# Designing a minibinder for a bacterial minor capsid protein

The site on this minor capsid protein from bacteria posed a problem of mixed chemistry. A binder had to cover a helical face where glycines and alanines left the backbone exposed, while also accommodating greasy side chains and charged groups nearby. Every structure and binding outcome below was computed, and none was measured.

Target sequence: MYRYLDKLLEAEKKKIRSAFNRVSVMGFDELNVINTRKTTASMYDKFLEENEALYLKAAKDAYRKAVKAAKAEGYEGEEEEINGAFVVGLLAGYNLVTGYLYGKEADRKRLRLNEQIYTAREYGNRNMFQDSLRRAANLWWTQTTQYGISAVDEATVKGFTDMGVERVQWIAADDEKTCPTCGARDNKIYKIQDLPPKPHYGCRCYIVPVKTKE

Starting binder, a three-helix design of 92 residues: KTREEVREILREAAEIYARAVLRALERYPNPREARGFGGLSMPGRLAYREFVQVINIKMRDMDVDLSEEEIEEIAREASREAQRKYFGFRFF

In silico complex, binder last:
Amino acid sequence: MYRYLDKLLEAEKKKIRSAFNRVSVMGFDELNVINTRKTTASMYDKFLEENEALYLKAAKDAYRKAVKAAKAEGYEGEEEEINGAFVVGLLAGYNLVTGYLYGKEADRKRLRLNEQIYTAREYGNRNMFQDSLRRAANLWWTQTTQYGISAVDEATVKGFTDMGVERVQWIAADDEKTCPTCGARDNKIYKIQDLPPKPHYGCRCYIVPVKTKE
Amino acid sequence: KTREEVREILREAAEIYARAVLRALERYPNPREARGFGGLSMPGRLAYREFVQVINIKMRDMDVDLSEEEIEEIAREASREAQRKYFGFRFF
């Protein structure tokens, strides 16, 4: 279920690491505070655009896979055309509502880390500069991963719902079975509208359609 | 439809989406309690339904002389404009 997302995330992780590492290695000796602010702001704008594109690709792939999986289990429904309007609605929903909850908290953390980066450069504290940049990179990676998983999960629910899937089976990945909540849900069957939320960030548990009763 | 006509439709849709989120938050002020499997809360689901209705009405049977990539670019710009206007916040 998350294989395509993981390919996209791995490529994005390399970009995030490279960008922050360049600032970390080069920036302390070569950038003043003003240029440090400009460089990080430009880097963040690029990440926002890349994240939106990543979520779009992941959601399209997940929707198509969900429709295919439902058809394989005997469901016939009305598949929505995947176009610009469909994508805008799905992406805007995640950005507005998920961003409202996570974005306000993450924005606060990001701004605090930015000020630590700038303060460390102003005072010449190399260790604080590098540590704050590393923490900022980890924050961006964690958020990108979580929003990517959320995009896949919501597109999967939409795909199953559009095809008329009424019940799904919860599948805990092997590494998710160590979570007591995820392990307890493994192999359980739920009505799709009664699916509980995932218990932790980064959860890779997924759902499969239960065969139609025909 | 011309590029400008598509841009205007997508701007209107993005505005309607943003307003729908605000209305839904009045009914569900703690959206964490209404979260589903993928984390999208009830306000987001209600706003998505209104958005889809607007798009279906305005873009039904449209003959658009733009690529999917061009439409997506316009849609992302419209979404950012609406977010800035109604929420004033940055993602991340």

## The first loop and the second helix

The first variant changed the binder's phenylalanine 37 to leucine, and the predicted verdict was strongly destabilizing for binding. Phe37 had nestled among the target's Asp153, Val157, Trp170, Leu195, Lys198, Tyr206 and Ile207. With leucine, no reliable binding arrangement emerged, suggesting that this pocket needed a broad, flat ring.

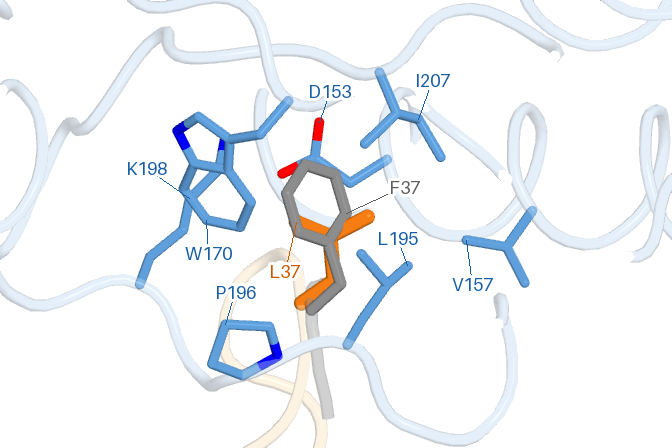
Binder phenylalanine 37 to leucine near target Trp170, Leu195 and Ile207, with the old side chain gray, the new one orange and target residues blue. Dashes in these pictures mark polar contacts in a single prediction; a bond that most other predictions lack is treated as absent in the text.

After mutation of tyrosine 48 to glutamine, predicted affinity improved. The tyrosine had rested against the target's Gly89, Leu90 and Lys158. Glutamine kept the Gly89 contact and hydrogen-bonded to the backbone of target Phe86, so a slimmer polar group may have suited this exposed main chain. The binder also shifted, bringing its Ala18 against target Leu96 and its Val52 against target Ala85. This variant became the running best.

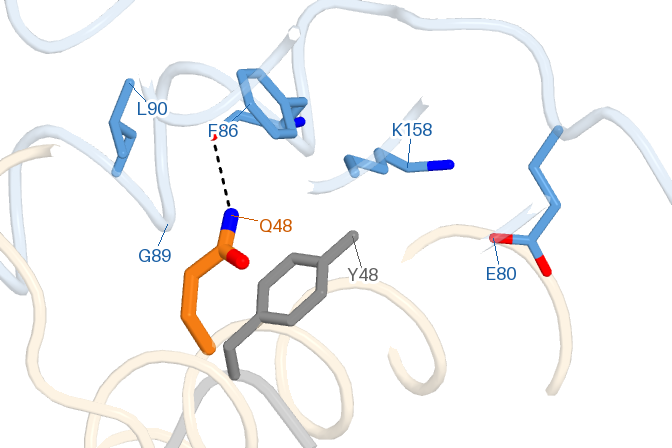
Binder tyrosine 48 to glutamine, with target Phe86, Gly89, Leu90 and Lys158.

## The flanking helices

For the alanine 75 to aspartate variant, we expected far weaker binding than the running best's. Ala75 had only grazed target Val88, and the variant could not be placed with confidence. A carboxylate was probably costly to bury beside that nonpolar side chain.

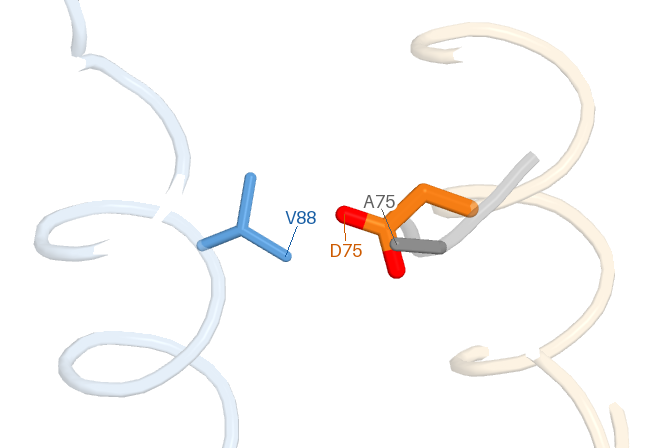
Binder alanine 75 to aspartate beside target Val88, with the designs superposed.

When leucine 25 was mutated to proline, the modelled complex was much weaker. Leu25 had leaned on target Tyr100, whereas the variant found no dependable fit. Proline lacks a backbone NH and likely distorted the first helix.

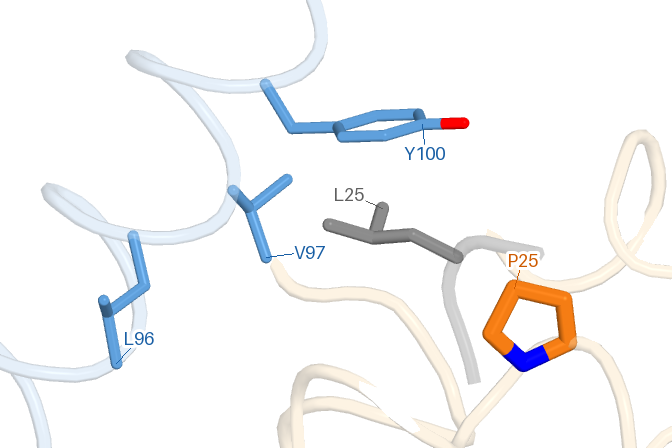
Binder leucine 25 to proline near target Leu96, Val97 and Tyr100, with the designs superposed.

Alanine 18 to valine was predicted to be severely destabilizing for binding. The alanine's methyl group had touched target Leu96, but valine left the binder's placement uncertain. Its branched side chain may have been too bulky here, or less suited to a helix.

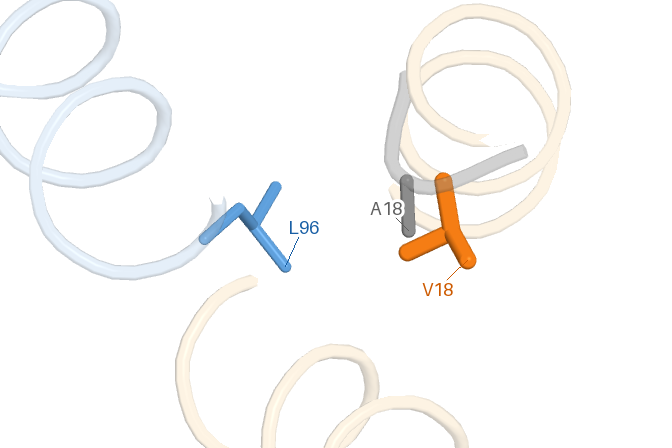
Binder alanine 18 to valine beside target Leu96, with the designs superposed.

## The loops and the glycine-rich face

After leucine 40 to lysine together with methionine 42 to leucine, computed affinity was essentially unchanged. Leu40 had contacted the target's Leu90, Gly93, Tyr94 and Glu154, also bonding to Glu154 through its backbone. Lys40 retained only Gly93, and Leu42 lost the methionine's contact with target Gln193. Binder Phe37 regained target Val157, which may have offset these losses. The pair was not carried forward.

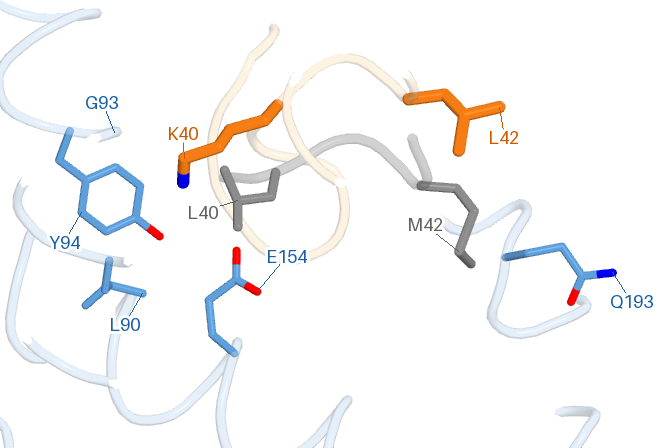
Binder leucine 40 to lysine and methionine 42 to leucine, with target Gly93, Tyr94, Glu154 and Gln193.

Combining alanine 18 to isoleucine with phenylalanine 91 to tyrosine gave far weaker expected binding than the running best's. Ala18 had met target Leu96, and Phe91 had lain among the target's Asn95, Thr98, Arg110, Gln143 and Tyr147. No convincing complex remained. Isoleucine branches like valine and could have caused the same trouble, so the tyrosine's own effect stayed unknown.

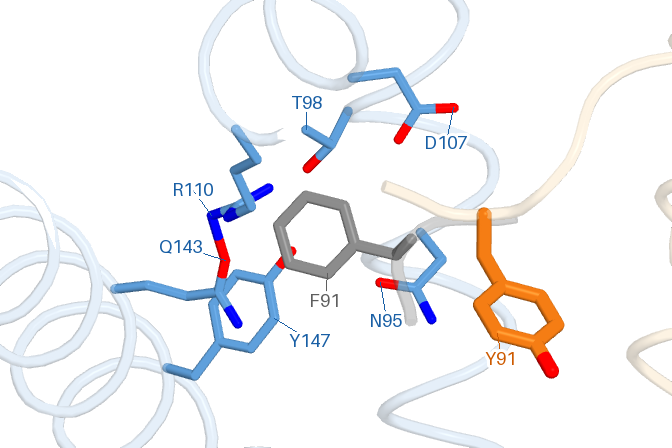
Binder phenylalanine 91 to tyrosine near target Asn95, Arg110 and Gln143, with the designs superposed.

With phenylalanine 51 to tyrosine and phenylalanine 89 to glutamine, the predicted complex was weaker. Binder Phe51 had covered target Val88 and Gly89, and binder Phe89 had touched target Asp107. The variant lacked a trustworthy placement. Both mutations added polarity, but neither could be blamed individually.

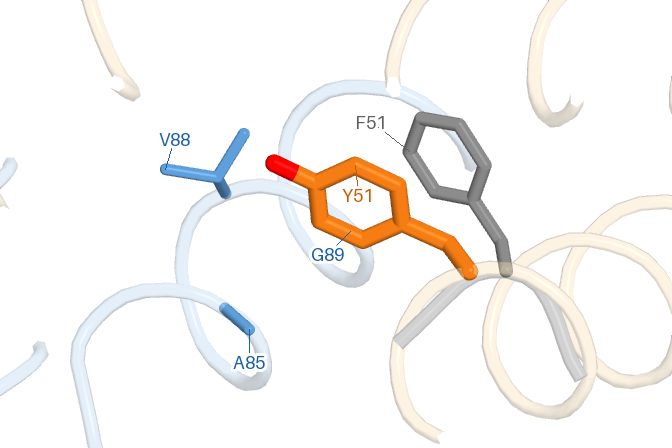
Binder phenylalanine 51 to tyrosine, with target Ala85, Val88 and Gly89.

Leucine 40 to threonine was computed to destabilize binding. No well-defined interface replaced the leucine's contacts around target Gly93 and Tyr94. Threonine may have been too short to supply the hydrocarbon surface that leucine and lysine both offer.

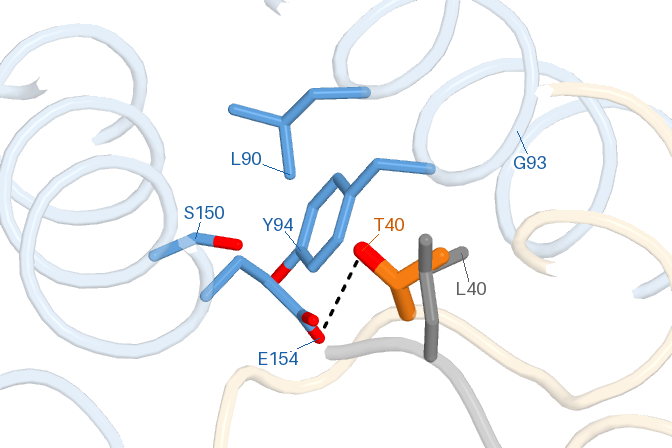
Binder leucine 40 to threonine, with target Leu90, Gly93, Tyr94 and Glu154.

After leucine 40 to arginine, predicted affinity fell sharply. The binder again had no secure position on the patch that Leu40 had covered, despite the nearby negative charge of target Glu154. Lysine had been tolerated, albeit alongside another mutation, so positive charge alone was an unlikely cause. Arginine's wider guanidinium group perhaps fitted poorly.

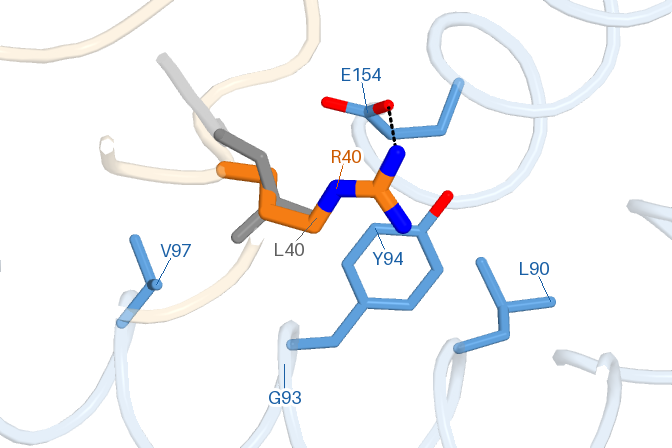
Binder leucine 40 to arginine, with target Gly93, Tyr94, Val97 and Glu154.

For phenylalanine 37 to aspartate, we expected binding far below the running best's. The ring's packing against target Trp170, Leu195 and their neighbors gave way to an unresolved interface. Like leucine, aspartate probably underfilled the pocket, and it also brought charge into largely nonpolar surroundings.

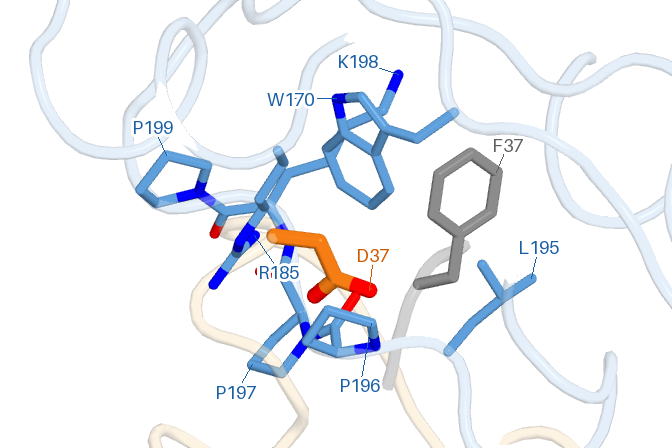
Binder phenylalanine 37 to aspartate near target Trp170, Leu195 and Lys198, with the designs superposed.

When tyrosine 17 to phenylalanine and glutamine 48 to arginine were introduced together, the modelled complex weakened. Tyr17 had both packed against and hydrogen-bonded to the backbone at target Gly89 and Gly93, while Gln48 had bonded to target Phe86. The variant's position was uncertain. Losing the hydroxyl, replacing the compact amide, or both could have been responsible.

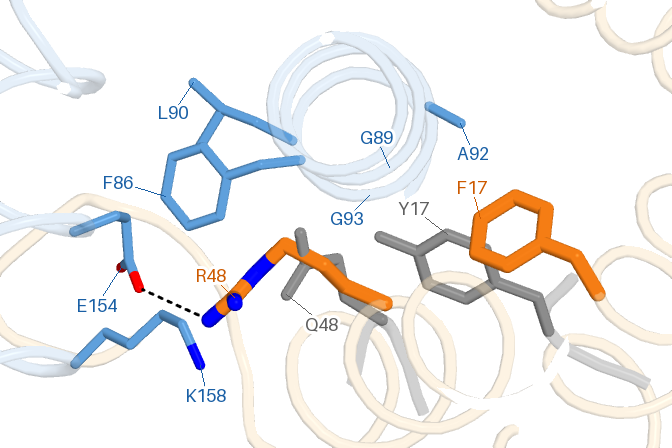
Binder tyrosine 17 to phenylalanine and glutamine 48 to arginine, with target Phe86, Gly89 and Gly93.

Tyrosine 17 to lysine was also predicted to be destabilizing for binding. Lysine merely brushed target Gly89 and Ala92, without the tyrosine's hydrogen bonds, and binder Glu72 and Phe91 each lost a contact. A flexible chain apparently could not replace a hydroxyl-bearing ring lying against glycines.

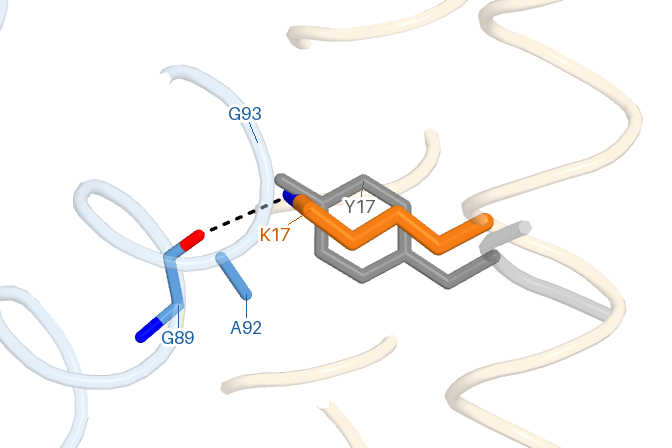
Binder tyrosine 17 to lysine, with target Gly89, Ala92 and Gly93.

## The third and second helices

After glutamate 72 to leucine and serine 79 to phenylalanine, computed affinity improved. Glu72 had touched target Gly84 and bonded to the backbone of target Ala85, whereas Leu72 packed against the target's Glu52, Leu56 and Gly84. Ser79 had scarcely reached target Ala92, but Phe79 spread across the target's Val88, Gly89, Ala92 and Tyr102. Greater nonpolar burial plausibly helped, although the mutations were never separated and the binder also repositioned. Both entered the running best.

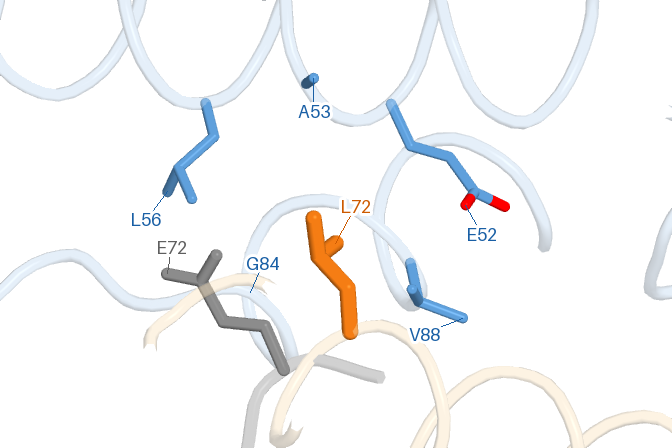
Binder glutamate 72 to leucine near target Glu52, Leu56 and Gly84, with the designs superposed.

For lysine 58 to leucine, we expected stronger binding than the running best's. Neither side chain touched the target consistently, so direct contacts did not explain the gain. The binder shifted, its Leu25 reaching target Val97 and Tyr100 while its Tyr17 left target Ala92 and Leu101. The mutation may have acted through the binder's own packing, and it was kept.

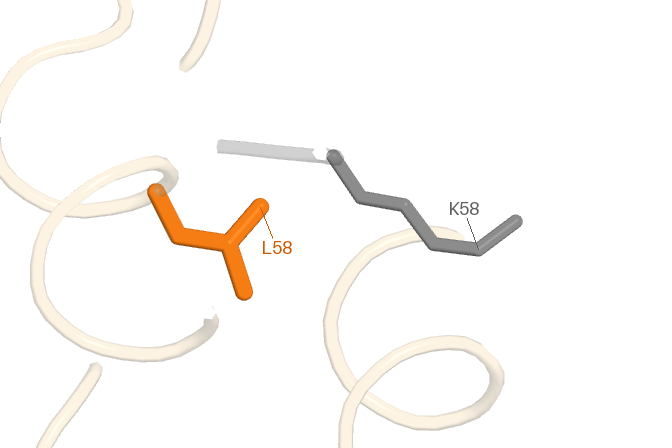
Binder lysine 58 to leucine, with the designs superposed and no target residue near enough to show.

## The complete interface

That last variant was the overall best, carrying Gln48, Leu58, Leu72 and Phe79. It had a confidently modelled interface and was predicted to bind far better than the starting design.

Final sequence: KTREEVREILREAAEIYARAVLRALERYPNPREARGFGGLSMPGRLAQREFVQVINILMRDMDVDLSEEEILEIAREAFREAQRKYFGFRFF

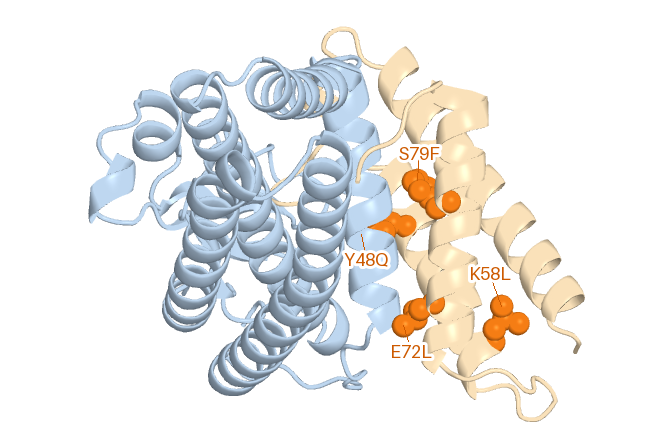
The final complex, with the target pale blue, the binder pale orange and side chains that differ from the start as orange spheres.

The predictions favored an aromatic ring at binder position 37, filling the target's Trp170 pocket. Along the target's glycine-rich face, they favored binder Tyr17 and Gln48 for backbone hydrogen bonds, with nonpolar cover from binder Leu25, Phe51 and the Leu72–Phe79 pair. Leucine suited binder position 40 and, away from the interface, position 58. In the final model, binder Phe91 and Phe92 extended the packing, while binder Arg45, Arg60 and Arg76 paired with target Glu154, Glu80 and Glu52, respectively.

The predictions argued against smaller side chains at binder position 37, branching at 18, lysine at 17, proline at 25, threonine or arginine at 40, and negative charge at 75.